The target is a eukaryotic peptidylprolyl isomerase: MPPKPKTILDKVLVAIEDLKSPTGSSRQALAKYLKEHFEHDNPSALKRALDKAVSDGRLEQRGQSYLVPGVTYDAPEEERVEIEVLSEGFEESGRCEKGDQVCVTYVGRLKATGEVFERSRGPFRFTLGYGEVIKGWEEGVLGMKVDETRRLTIPPKLAYGKRGSPPEIPEDATLVFEMTMLRFEPVV

The starting design is a 66-residue helical minibinder: SEEEEVEEKIRQYLNVSEGVHRKLESYGYDDSFQFIKDNVTAEEILAVESMSEFFKLVMRKAEEAQ

The site is an aromatic pocket lined by target Y106, F124 and W137, with Y160 and the 163–169 loop to one side and the 124–127 strand to the other. Binder V16, at the end of helix 1, sits in the pocket, while binder M51, on helix 5, lies against the strand. Below, residues numbered above 100 are the target's and the rest are the binder's. All structures, and all gains, losses and ties, are computed estimates rather than measurements.

N15→V, near the end of helix 1, is a poorer predicted binder than the start. Valine still touches target F117 and E118 and keeps the backbone hydrogen bond to Y160, but it gives up the asparagine's contact with I169 and its hydrogen bond to S165. A polar tip that reaches this loop seems to matter.

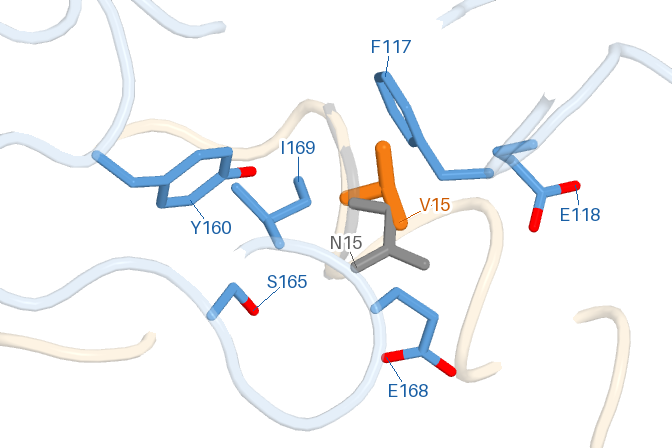
N15→V, with the old side chain in gray, the new one in orange and target residues including F117, E118, S165 and I169 in blue. Dashes in these pictures mark polar contacts in a single prediction; the text goes by what most predictions agree on, which may be fewer bonds.

M51→P leaves computed binding about level, so the start remains the running best. Proline keeps the contacts with target F124, F126 and E132 and adds V133, but the backbone hydrogen bond with R125 disappears, as might be expected of a residue with no backbone NH. The gain and loss may cancel.

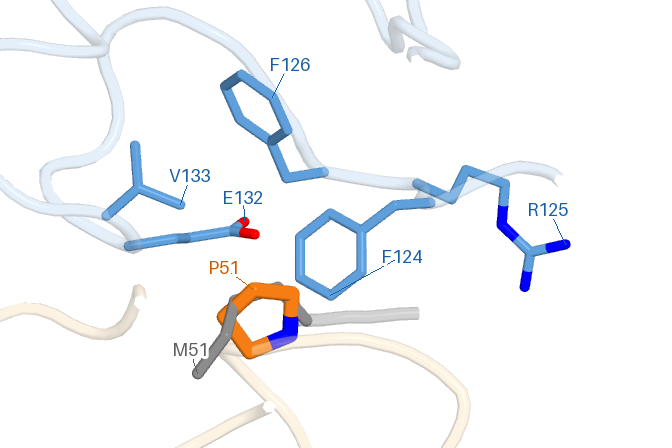
M51→P beside target F124, R125, F126, E132 and V133.

E8→D, in helix 1, ranks far lower. The glutamate only grazes target R121, yet with aspartate the binder cannot be reliably placed. Aspartate is shorter and a poorer helix former, which may contribute, but so faint a contact does not explain the drop.

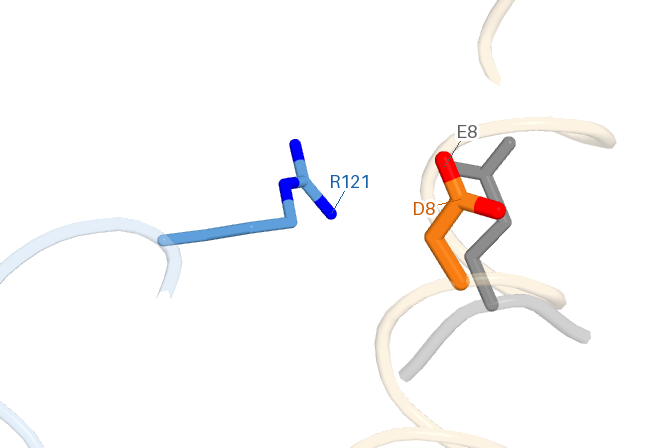
E8→D near target R121.

For E49→Y, in the loop before helix 5, the predicted effect is strongly negative. The glutamate just brushes target R125, and the tyrosine variant has no dependable binding mode. Losing a negative charge near that arginine, or adding bulk, could be responsible.

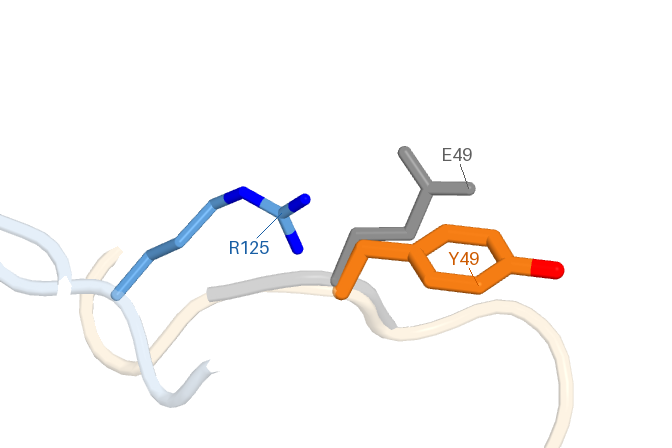
E49→Y near target R125.

H21→E, in helix 2, is predicted to diminish binding. Histidine rests against target Y160 and R163 and hydrogen-bonds to S165. Glutamate might look like a partner for R163, but it makes no lasting contact, and the binder adopts a different pose.

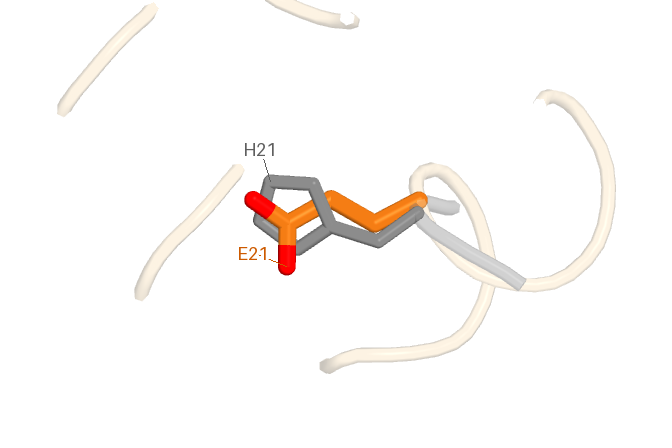
H21→E, with the old binder laid onto the new pose and no target residue close enough to draw.

Q12→A, in helix 1, ranks about the same and is not kept. Glutamine lies against target E118 and F124 and hydrogen-bonds to R121, whereas alanine only skims Y106 and E118. Binder N15 picks up a hydrogen bond to E118, which may compensate.

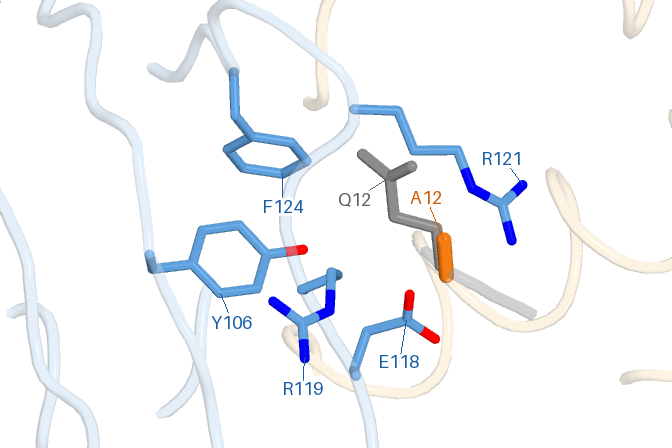
Q12→A with target Y106, E118, R121 and F124.

With M51→G, computed binding goes down sharply. Glycine has no side chain to cover target F124, F126 and E132, and the binder's placement becomes uncertain. Since proline is tolerated in this same design, the likely problem is lost nonpolar contact, perhaps along with a floppier helix.

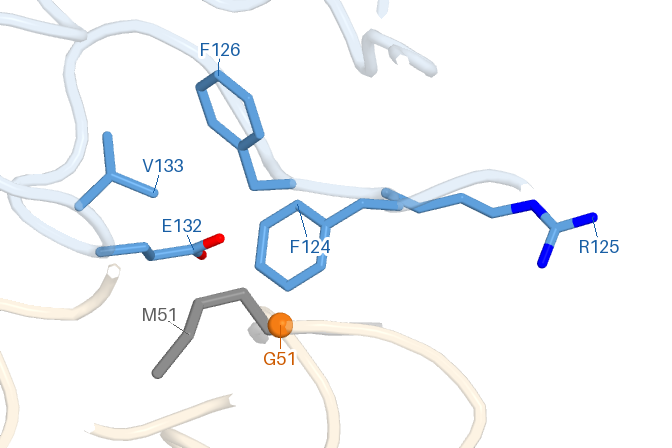
M51→G beside target F124, R125, F126 and E132.

S17→R, in the turn between helices 1 and 2, is a much poorer predicted binder. Serine hydrogen-bonds to the backbone of target E132, and its own backbone bonds to Y160. No convincing complex emerges with arginine, probably because this turn has room only for a small side chain.

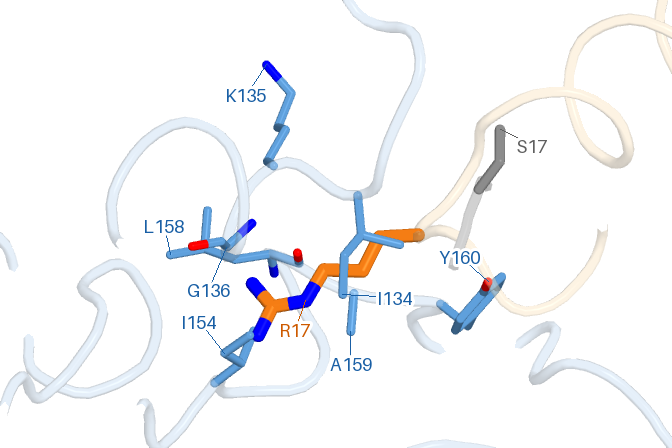
S17→R laid onto the earlier design's pose, near target I134, K135, A159 and Y160.

V16→F also ranks far lower. Valine nestles among target Y106, F124 and W137 while its backbone bonds to I134 and Y160. An aromatic pocket might seem to invite phenylalanine, but the variant cannot be docked with any certainty, suggesting that the ring is too large.

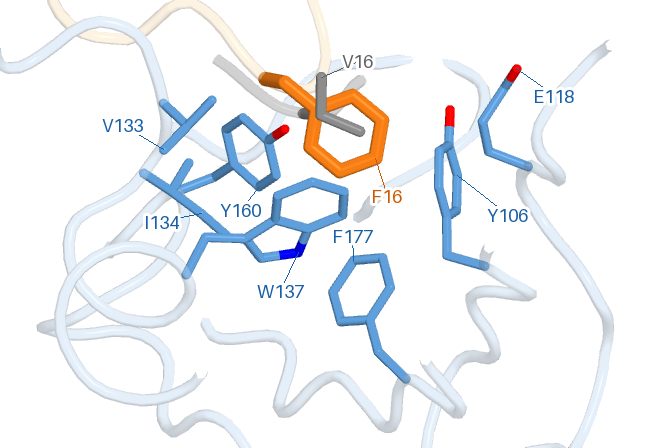
V16→F among target Y106, I134, W137, Y160 and F177.

The more conservative V16→L has a negative predicted effect too. Leucine preserves the pocket contacts and backbone bonds and even reaches target F177, but binder H21 loses its hold on Y160 and S165. The longer side chain may shift the binder, paying for a deeper contact with losses at the rim.

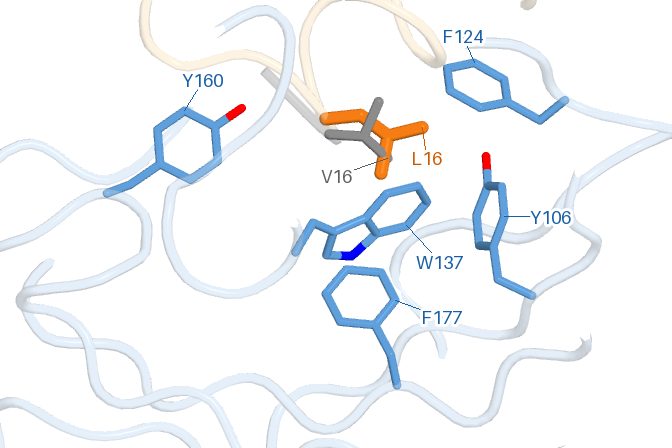
V16→L among target Y106, F124, W137, Y160 and F177.

Q12→R is predicted to boost binding and becomes the running best. Arginine lies along target E118 and R121, giving up the F124 contact and the hydrogen bond to R121. Binder N15 gains a bond to E118, but it does so with the neutral alanine edit as well. Positive charge near E118 is a plausible benefit, although the like charge of nearby R121 makes that reading uncertain.

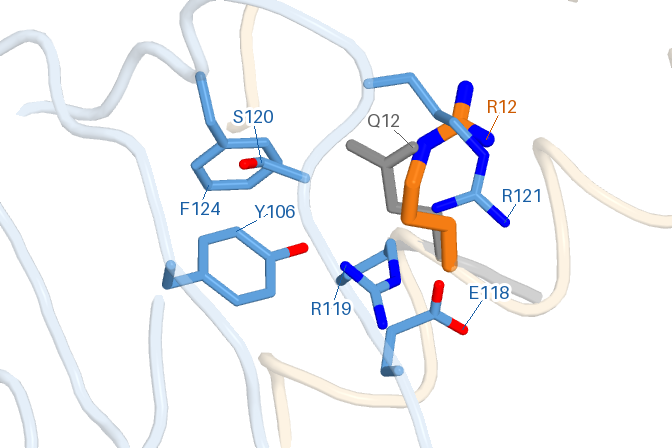
Q12→R with target E118, R121 and F124.

Added to that design, E18→N at the start of helix 2 ranks higher and is carried forward. Glutamate simply leans on target Y160. Asparagine keeps that contact and adds a hydrogen bond to the backbone of A159, though binder H21 slips away from R163. An amide can donate to a backbone carbonyl where a carboxylate cannot, which probably accounts for the gain.

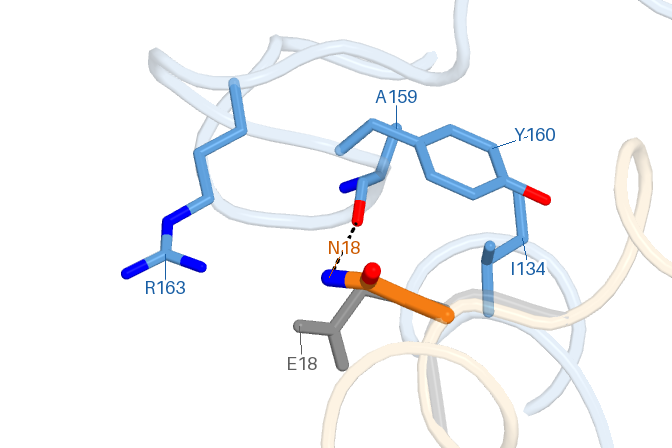
E18→N near target I134, A159, Y160 and R163.

E53→D, in helix 5, makes no real difference to predicted binding and is dropped. Neither side chain consistently touches the target. Elsewhere, binder E49 loses a backbone bond to target R125 and E8 comes near the like-charged E118, with no evident cost.

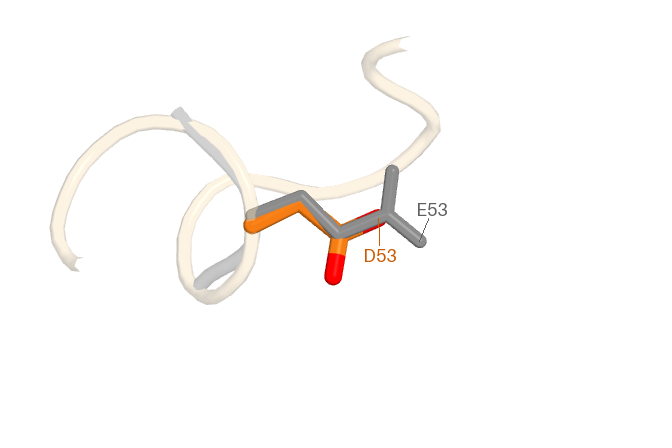
E53→D, with no target residue near enough to show.

N18→L is a poorer predicted binder than the running best. Leucine still touches target Y160 but cannot make the side-chain bond to A159. Binder H21 also loses Y160 and S165, and F55 loses E132. All three residues tried at 18 touch Y160, so asparagine's hydrogen bond looks like the distinguishing feature.

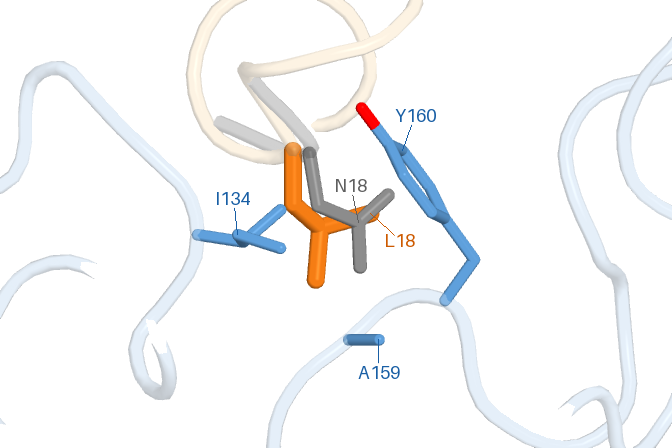
N18→L near target I134, A159 and Y160.

With E2→R, computed binding goes up, and the edit joins Q12→R/E18→N in the running best. This position, early in helix 1, has no persistent target contact before or after. The only new interface feature is binder R22 approaching the like-charged R163, so the contacts do not explain the gain. An effect on the charge balance of this acidic helix is one possibility.

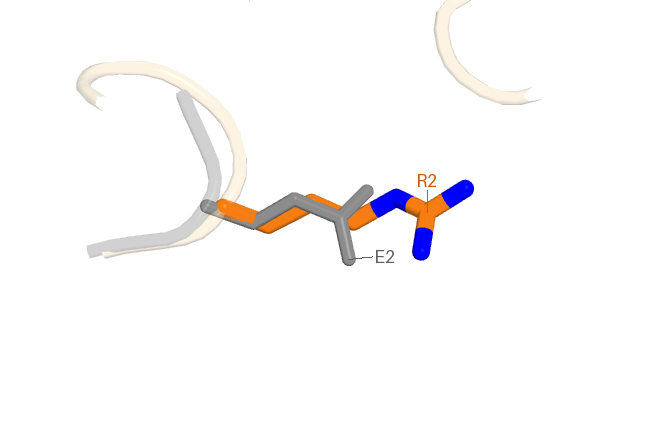
E2→R, with no target residue within drawing range.

N15→G is predicted to diminish binding greatly. In the running best, the asparagine touches target F117, E118 and I169 and hydrogen-bonds to E118, S165 and E168. Glycine removes the side chain behind that network, and no trustworthy pose remains. Together with the valine result, this points to a need for both reach and polarity.

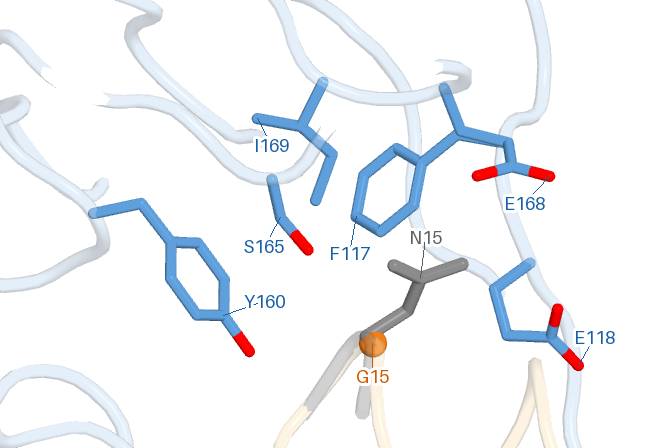
N15→G with target F117, E118, S165, E168 and I169.

H21→F ranks far lower. Phenylalanine keeps the contact with target Y160 and reaches R163, but it cannot hydrogen-bond to S165. The N15–E168, S17–E132 and N18–A159 bonds go too, as binder N18 shifts toward target residues 132–134. Since glutamate also fares poorly here, histidine's combination of a ring and a hydrogen-bonding nitrogen seems to be what fits.

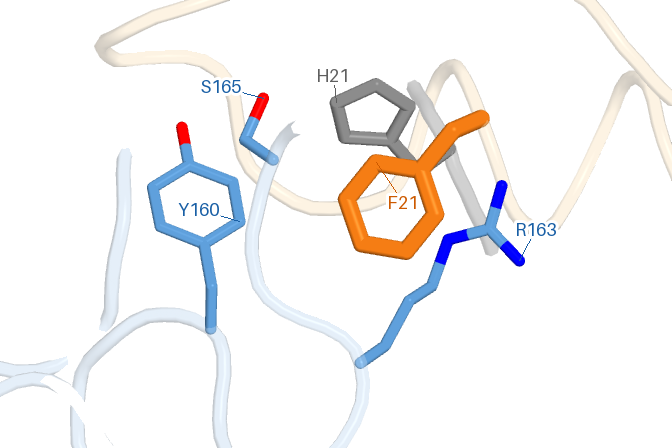
H21→F beside target Y160, R163 and S165.

M51→P, now made on top of E2→R/Q12→R/E18→N, has a strongly negative predicted effect. The local trade is the same as before, gaining target V133 and losing the backbone bond with R125. This time, however, binder N18 is drawn from A159 and Y160 toward G131 and E132. Proline may cost more here because it disrupts an A159 bond that the starting design never has, so a neutral result need not transfer between backgrounds.

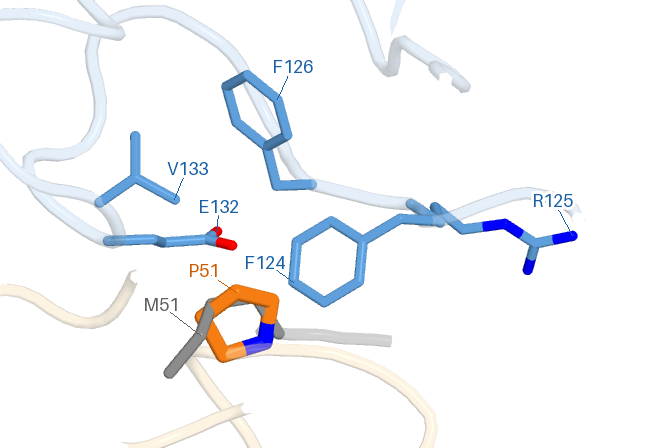
M51→P with target F124, R125, F126, E132 and V133.

The best design overall is E2→R/Q12→R/E18→N, a far better predicted binder than the start, with a confidently modelled interface: SREEEVEEKIRRYLNVSNGVHRKLESYGYDDSFQFIKDNVTAEEILAVESMSEFFKLVMRKAEEAQ

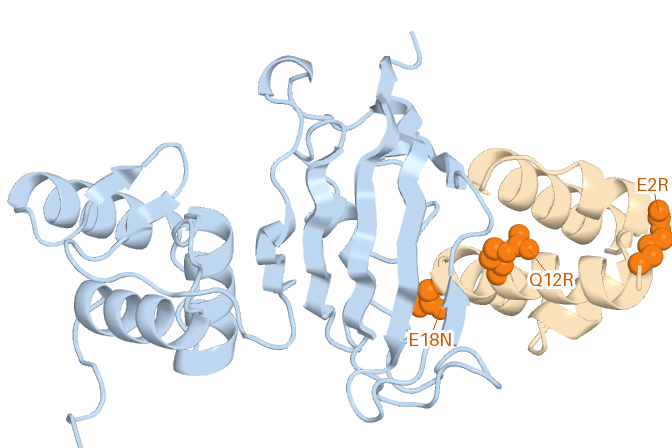
The whole final complex, with the target in pale blue, the binder in pale orange and the side chains that differ from the start as orange spheres.

For this target, the predictions favor an interface built on binder residues 14–18, whose backbone bonds to target I134 and Y160. They prefer a compact valine at 16 in the aromatic pocket, a small serine at 17, and asparagines at 15 and 18 to hydrogen-bond around the rim, supported by histidine at 21. Methionine at 51 supplies a second anchor, covering target F124 and F126 while its backbone pairs with R125. Arginine is favored at 2 and 12, for less clear reasons.

The edits to avoid, by the same predictions, are extra bulk at 16 or 17, nonpolar replacements at 15, 18 or 21, glutamate at 21, glycine at 15 or 51, and proline at 51 in the improved design. The glutamates at 8 and 49 also deserve caution: they look marginal in the starting interface, yet the one replacement tried at each ranks far lower.